Client: The target is Immunity protein 35 domain-containing protein, possibly one domain of it: MLFQDAYEAAQRYLDEHMRSTHKMEIVVASCAEYPGAWVFGYNTRRFLADGDLMATLVGNGPVVVPKDGGAIYLGSSASPIADQLA

The starting antibody Fv, numbered sequentially along each chain, is: VH: QVQLQQSGPRLVRPSQTLSLTCAISGDSVSSTNSAWSWIRQSPSRGLEWLGRTLYRSRWLDDYAVSVKSRITVNPDTSRNQFTLQLNSVTPEDTALYYCARMNLDFINPMLAFDYWGQGTLVTVSS VL: QSALTQPASVSGSPGQSITISCTGTSSDIGRFDLVSWYQQHPDKAPKVLLYEVSNRASGVSSRFSGSKSGNTASLTISGLQAEDQADYHCSSFSPSDWKVFGGGTKLTVL

In silico complex, binder last:
Amino acid sequence: MLFQDAYEAAQRYLDEHMRSTHKMEIVVASCAEYPGAWVFGYNTRRFLADGDLMATLVGNGPVVVPKDGGAIYLGSSASPIADQLA
Amino acid sequence: QVQLQQSGPRLVRPSQTLSLTCAISGDSVSSTNSAWSWIRQSPSRGLEWLGRTLYRSRWLDDYAVSVKSRITVNPDTSRNQFTLQLNSVTPEDTALYYCARMNLDFINPMLAFDYWGQGTLVTVSS
Amino acid sequence: QSALTQPASVSGSPGQSITISCTGTSSDIGRFDLVSWYQQHPDKAPKVLLYEVSNRASGVSSRFSGSKSGNTASLTISGLQAEDQADYHCSSFSPSDWKVFGGGTKLTVL
């Protein structure tokens, strides 16, 4: 799976599961590649661009895009993502 | 591993400016995954957050209401450090001063102070 | 005075469980699930134990757990050990100041 395919899949996931019900604009903030998955961090544009702490999402685990074409899911914020993917 | 090393004078006279430096290793002061704070501790007030800076295409600063008129937190990317300047000090500013990193990693979010400097006891006295 | 209220001291015997409370307002603890807890041994900097109310920082024993109800957060230490003797500080985000702290709790182990 190419990065561009994973990025587009993560964006569609955010559109369907986060942006459709959230009042503030949500953007991808970072990406990390793991052996079996691409992982995307995200938050509100107001937090990321303006430092507005009141706009931050809380407990939002990253979007995990499996390289094998498995279902896209959210990781847990309760532990390092590397441990969850092991 | 991230380490924060503090330096600066331990005695400051009333009405002068308190200046402290926090040197960073294992991370960058301009990392978008980190915010850089000064926190002080005294017997009467416990831990007290003073202010922070963080980088998002530009430097974004925020300061506690109690010190906002007197405080500046300055990043220095060339030395990979950040400084506290607290103007017009009084004996009530006597405290143990810490620098600390807040983890802002968007993949492994924490929003807590995960690394602290060793502390600098600053006495404000004539 | 500190923005969040903690008991000044708590004590317990080895092997027991103890709970330290941290009470704020509907504007800080009640509003945000962003309570963190720090352990501080004498002459040492604080060390993060918990973040986001109940998540343990890397390397922190499962004997440390956290919860929140309304405007009060709690740190529970089970299986109390001598090395747990320290000061414990809670912290939360606040609308007026980015972070506020409790006054600290001194835990004494028999």
């Amino acid at each position: 799976m190419l990065f561009q395919d994973a990025y587009e899949a993560a964006q569609r996931y955010l559109d369907e599961h986060m942006r459709s019900t959230h009042k503030m604009e949500i953007v991808v903030a970072s990406c990390a590649e793991y052996p079996g998955a691409w992982v995307f961090g995200y938050n509100t544009r107001r937090f990321l661009a303006d430092g507005d702490l009141m706009a931050t999402l809380v407990g939002n685990g990253p979007v995990v895009v499996p390289k094998d074409g498995g279902a896209i899911y959210l990781g847990s914020s309760a532990s390092p993502i590397a441990d969850q993917l092991a | 591993q991230v380490q924060l090393q503090q330096s600066g004078p331990r005695l400051v006279r009333p009405s002068q400016t308190l200046s402290l430096t926090c040197a960073i290793s294992g991370d960058s002061v301009s990392s978008t995954n980190s915010a850089w704070s000064w926190i002080r501790q005294s017997p009467s007030r416990g831990l007290e957050w003073l202010g922070r800076t963080l980088y998002r295409s530009r430097w974004l600063d925020d300061y506690a209401v109690s010190v906002k008129s007197r405080i500046t937190v300055n990043p220095d990317t060339s030395r990979n450090q950040f400084t506290l300047q607290l103007n017009s000090v009084t004996p009530e500013d006597t405290a143990l001063y810490y620098c600390a990193r807040m983890n802002l990693d968007f993949i492994n979010p924490m929003l807590a102070f995960d690394y602290w400097g060793q502390g600098t006891l600053v006495t404000v006295s004539s | 005075q500190s923005a969040l209220t903690q008991p000044a001291s708590v004590s317990g015997s080895p092997g027991q469980s103890i709970t330290i409370s941290c009470t704020g307002t509907s504007s800080d603890i009640g509003r945000f699930d962003l309570v963190s807890w720090y352990q501080q041994h004498p002459d040492k900097a604080p060390k993060v134990l918990l973040y986001e109310v109940s998540n343990r920082a890397s390397g922190v024993s499962s004997r440390f757990s956290g919860s929140k109800s309304g405007n009060t957060a709690s740190l529970t230490i089970s299986g109390l050990q001598a090395e747990d003797q320290a000061d414990y500080h809670c912290s939360s985000f606040s609308p007026s100041d980015w972070k506020v702290f409790g006054g600290g709790t001194k835990l004494t182990v028999l």

Consultant: All structures and changes in binding here are predicted, not measured.

Client: The first round is heavy I107T + light N55V. Heavy I107 touches target C31, A32, V39, P62 and I81; light N55 touches target A78. Could this cost some grip?

Consultant: Yes, the predicted grip loosens. No reliable pose emerges to explain why, and the start remains the working design.

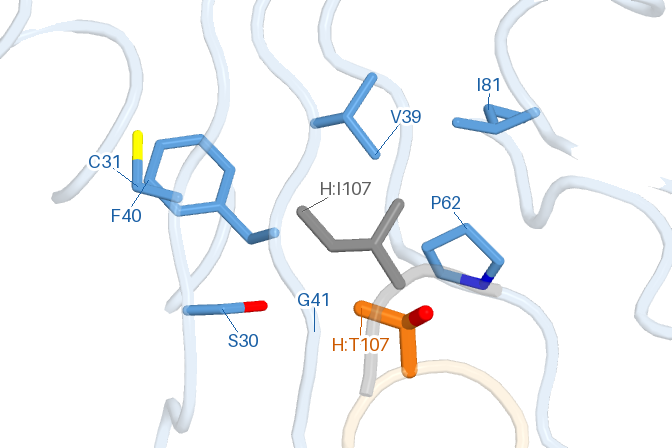
Heavy I107T (old side chain gray, new orange) with target S30, C31, V39, P62 and I81 (blue). Dashes in these pictures mark polar contacts in a single prediction; the text goes by what most predictions agree on, which may be fewer bonds.

Client: Heavy F106 touches target A29, G41, F47 and L48; light L34 meets target V58. Is binding lower or higher after heavy F106L + light L34I?

Consultant: Far higher, as modelled, so both substitutions enter the working design. Heavy L106 trades target F47 for Y42, heavy L111 picks up F47, and light I34 keeps V58. Leucine may fit more easily than the ring, though neither substitution is isolated.

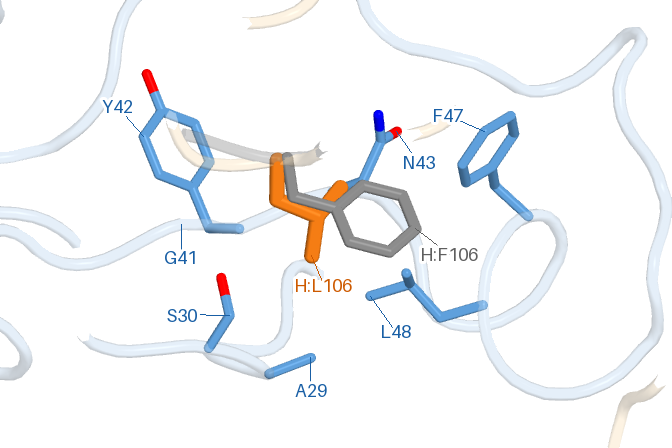
Heavy F106L with target A29, G41, Y42, F47 and L48.

Client: I'm thinking about light D33E, where the aspartate grazes target V58. Worth it?

Consultant: Not for binding; essentially no change is expected, so aspartate stays. Glutamate also just brushes V58, probably too lightly to matter.

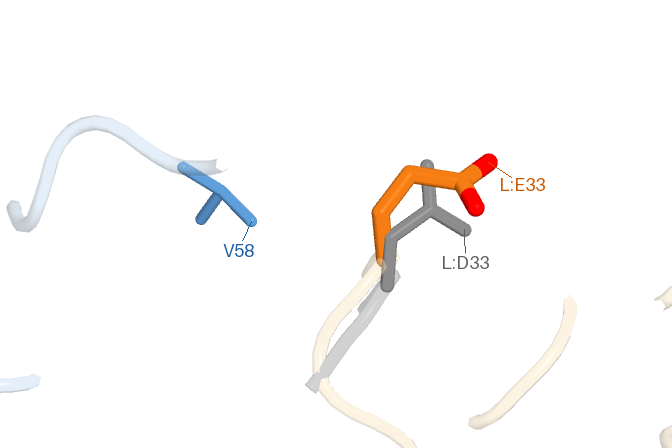
Light D33E with target V58.

Client: Judge heavy I107A + light D33T. Heavy I107 now touches target C31, V39, F40 and I81, while light D33 skims target V58. Does binding drop?

Consultant: Yes, predicted binding drops sharply. Alanine hardly reaches target V39, P62 and I81, and threonine still skims V58. An underfilled hydrophobic patch seems the likelier cause, though the substitutions come together.

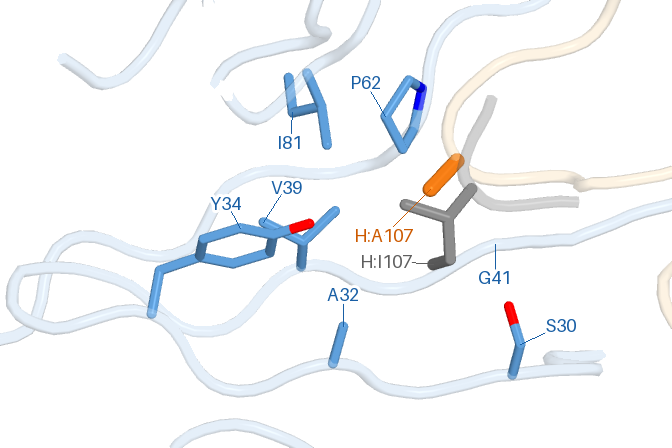
Heavy I107A with target V39, P62 and I81.

Client: Explain what light E52W does. The glutamate rests on target V58 and hydrogen-bonds to S77.

Consultant: It impairs predicted binding. Tryptophan touches target T56 and V58 without that bond, and heavy I107 loses target V39, F40 and I81 while gaining P62. The bulk may unsettle packing elsewhere.

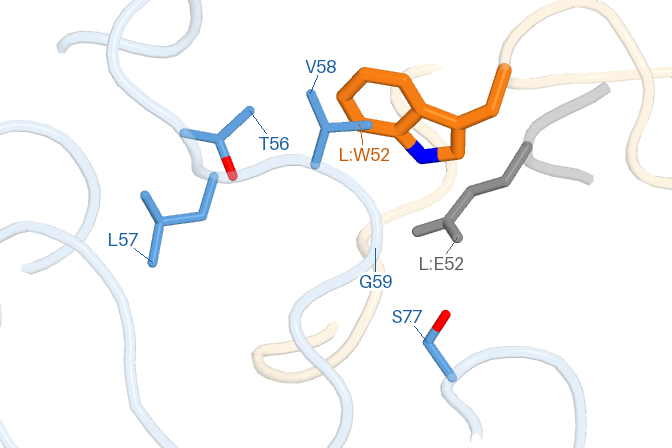
Light E52W with target T56, V58 and S77.

Client: Could heavy I107Y, replacing the isoleucine against target C31, V39, F40 and I81, cost some grip?

Consultant: Yes, the modelled grip loosens greatly. Tyrosine hydrogen-bonds to target S30 and touches V39 and P62, but heavy N108 loses its bond to the target I81 backbone. The ring probably displaces the loop.

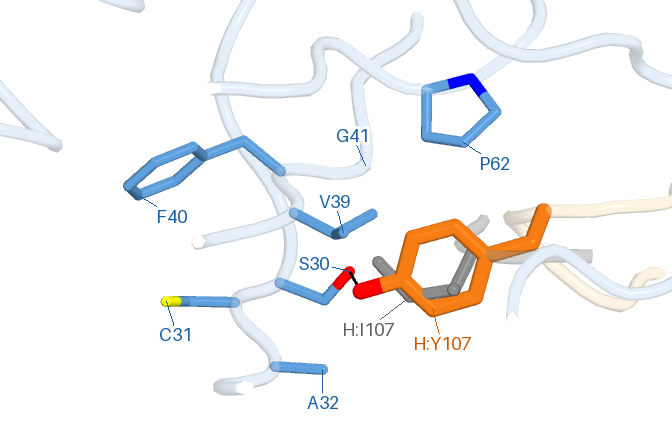
Heavy I107Y with target S30, V39 and P62.

Client: Heavy R56 lies against target L48 and hydrogen-bonds to its backbone; light E52 engages target V58 and S77. Is binding lower or higher after heavy R56E + light E52L?

Consultant: Much lower, by prediction. Heavy E56 still touches L48, light L52 only grazes V58, and both hydrogen bonds vanish. Either loss could matter; glutamate cannot replace arginine as a donor.

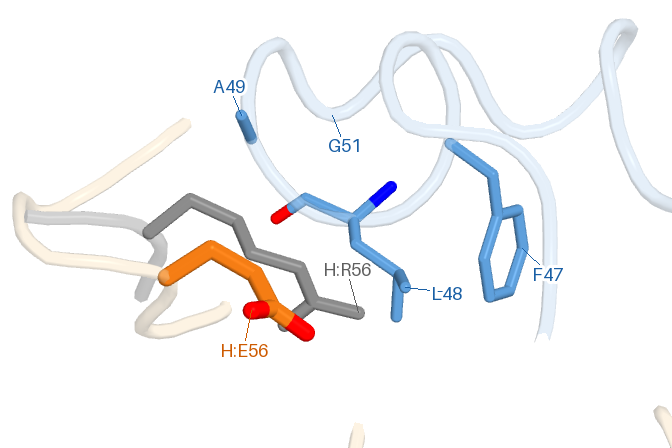
Heavy R56E with target F47, L48, A49 and G51.

Client: Is heavy I107T + heavy L111D worth it? The isoleucine covers target C31, V39, F40 and I81, the leucine target F47 and T56.

Consultant: Probably not; binding is predicted to fall steeply. Both new side chains make only glancing contact, and hydrogen bonds to target I81 and S77 disappear. Polar groups probably suit these largely nonpolar surfaces poorly.

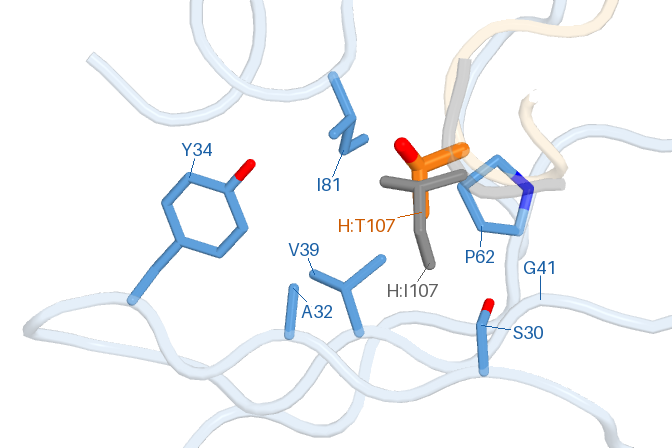
Heavy I107T with target S30, V39, P62 and I81.

Client: Judge heavy L106A, where leucine touches target A29, G41, Y42 and L48. Does binding drop?

Consultant: Yes, it drops in the prediction. Alanine loses L48 and merely skims target A29, S30, G41 and Y42, suggesting that a methyl group leaves too much space.

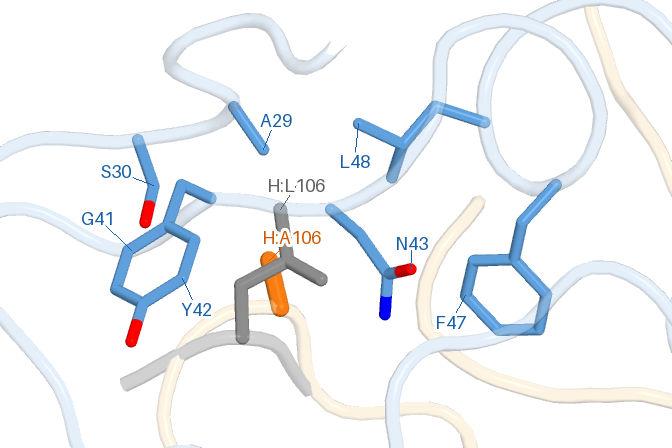
Heavy L106A with target A29, G41, Y42 and L48.

Client: Explain heavy L106W + light D33I. The leucine sits in that same patch, and the aspartate brushes target V58.

Consultant: The pair severely impairs predicted binding, leaving no trustworthy pose. Tryptophan may be too large, but there are no contacts to confirm that or clear the light substitution.

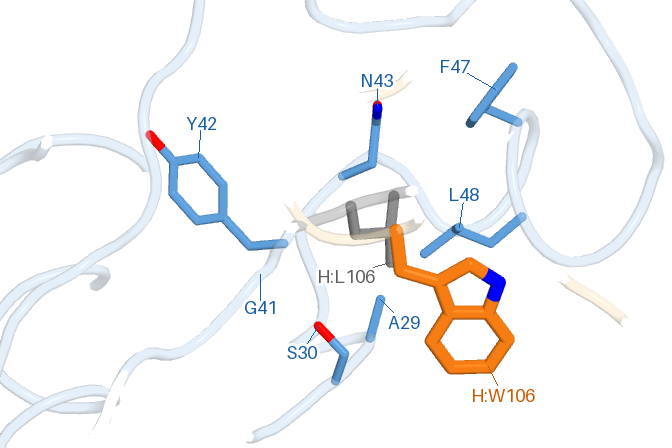
Heavy L106W with target A29, G41, Y42 and L48.

Client: Could heavy I107L + heavy N108F cost some grip? The isoleucine meets target C31, V39, F40 and I81; the asparagine hydrogen-bonds to I81's backbone.

Consultant: Yes, the computed grip loosens. Leucine settles only on target P62, while phenylalanine lies against target S79 and P80 without the bond. The new packing apparently cannot repay those losses.

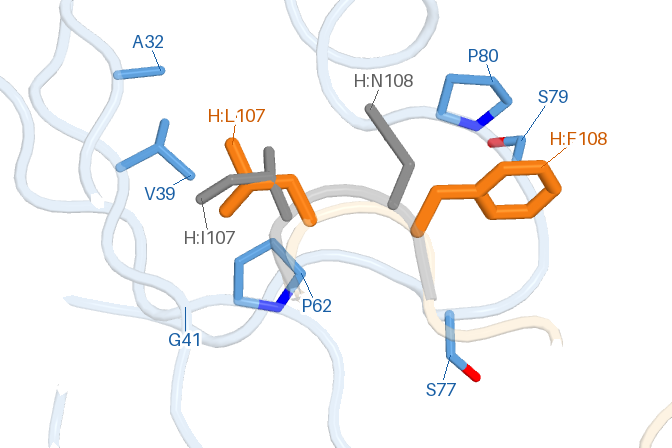
Heavy I107L + heavy N108F with target V39, P62, S79 and P80.

Client: Heavy N108 bonds to target I81, and light I34 touches target V58. Is binding lower or higher after heavy N108I + light I34E?

Consultant: Far lower, as predicted. Heavy I108 touches target P62 and S77 but lacks the bond, and light E34 finds no stable contact. Both the polar and the hydrophobic loss may contribute.

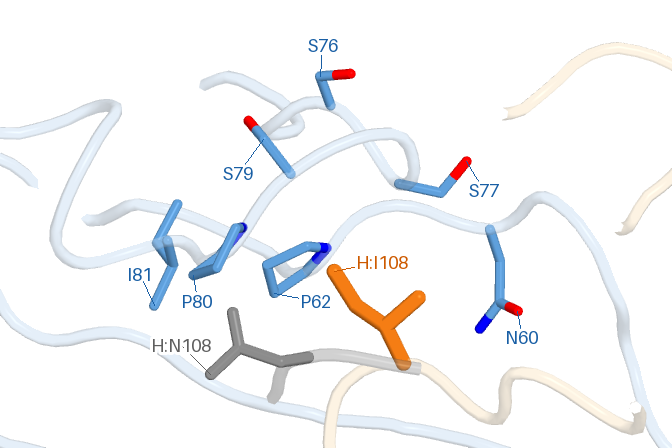
Heavy N108I with target P62, S77 and I81.

Client: I'm considering heavy N108D + light I34L, at those same contacts with target I81 and V58. Worth it?

Consultant: Probably, yes. A gain is predicted, and the working design takes both. Heavy D108 keeps the backbone bond and adds target P80; the restored light L34 keeps V58, though light E52 loses its contacts. Aspartate may suit the start of the target helix at I81, where backbone NH groups could welcome negative charge, but this round cannot divide the credit.

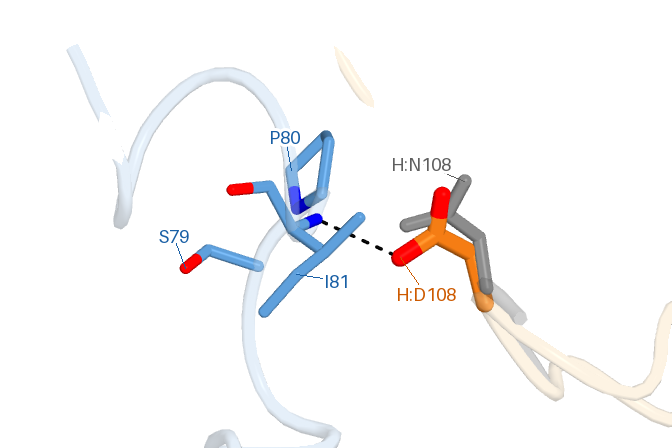
Heavy N108D with target S79, P80 and I81.

Client: Judge heavy I107K + heavy L111Y. The isoleucine now touches target S30, C31, A32, V39, P62 and I81, the leucine target F47 and T56. Does binding drop?

Consultant: Yes, a large drop is predicted, with no dependable pose. Burying lysine's charge or accommodating tyrosine could be costly, but that is conjecture.

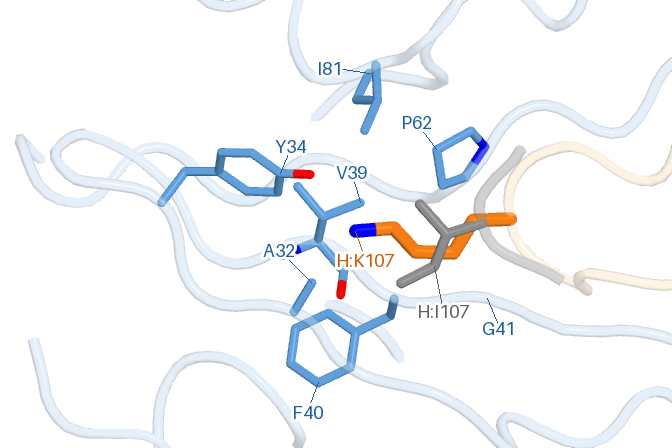
Heavy I107K, laid onto the earlier pose, with target A32, V39, P62 and I81.

Client: Explain what light F93A does. The ring lies against target L53 and M54.

Consultant: It enhances predicted binding and joins the working design. Alanine keeps L53, light W98 gains a hydrogen bond to the target G51 backbone, and heavy L60 and light E52 meet target D50 and V58 respectively. Removing the ring may let its surroundings settle closer.

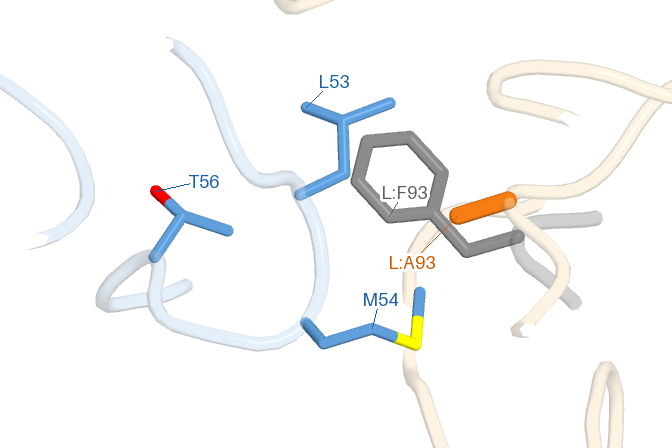
Light F93A with target L53, M54 and T56.

Client: Heavy D108 touches target P80 and I81 and bonds to the latter's backbone. Could heavy D108S cost some grip?

Consultant: Yes, the expected grip loosens greatly. Serine keeps the bond but loses the packing, so aspartate's shape or charge probably matters too.

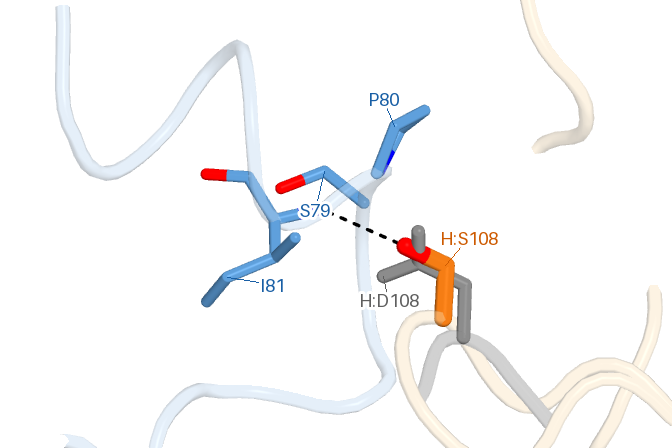
Heavy D108S with target S79, P80 and I81.

Client: Heavy I107 spans its patch around target V39, while light S94 grazes target M54. Is binding lower or higher after heavy I107P + light S94D?

Consultant: Much lower, as computed, with no credible pose to explain it. Proline might distort the loop, though the added charge could also contribute.

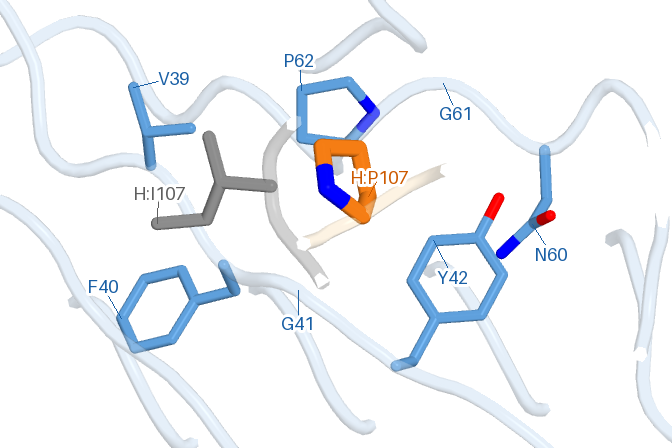
Heavy I107P, laid onto the earlier pose, with target V39, F40, G41 and P62.

Client: Which design ranks best overall?

Consultant: The one carrying heavy F106L + heavy N108D + light F93A, predicted to bind far better than the start, with a confidently modelled interface: VH: QVQLQQSGPRLVRPSQTLSLTCAISGDSVSSTNSAWSWIRQSPSRGLEWLGRTLYRSRWLDDYAVSVKSRITVNPDTSRNQFTLQLNSVTPEDTALYYCARMNLDLIDPMLAFDYWGQGTLVTVSS VL: QSALTQPASVSGSPGQSITISCTGTSSDIGRFDLVSWYQQHPDKAPKVLLYEVSNRASGVSSRFSGSKSGNTASLTISGLQAEDQADYHCSSASPSDWKVFGGGTKLTVL

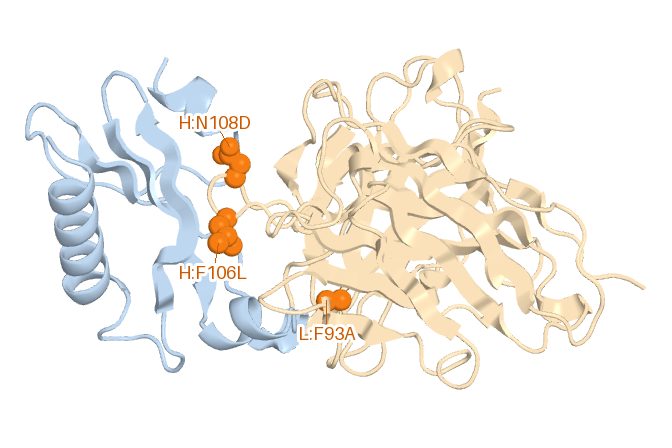
The final complex, target pale blue and binder pale orange, with side chains differing from the start as orange spheres.

Client: What does this target want from a binder?

Consultant: The predictions favor a closely fitted heavy CDR3: medium-sized leucine at 106 against target A29, G41 and L48; isoleucine at 107 against target C31, V39, P62 and I81; and aspartate at 108, both packing and bonding to the target I81 backbone. Every variant replacing heavy I107 fares worse, although only tyrosine is tried alone.

Around that core, they favor small alanine at light 93 beside target L53, and glutamate over tryptophan at light 52. Paired substitutions suggest, less firmly, keeping a hydrogen-bond donor at heavy 56 and aliphatic side chains at heavy 111 and light 34. They argue against large rings or alanine at heavy 106 and 107, serine at heavy 108, and charges on the hydrophobic contacts.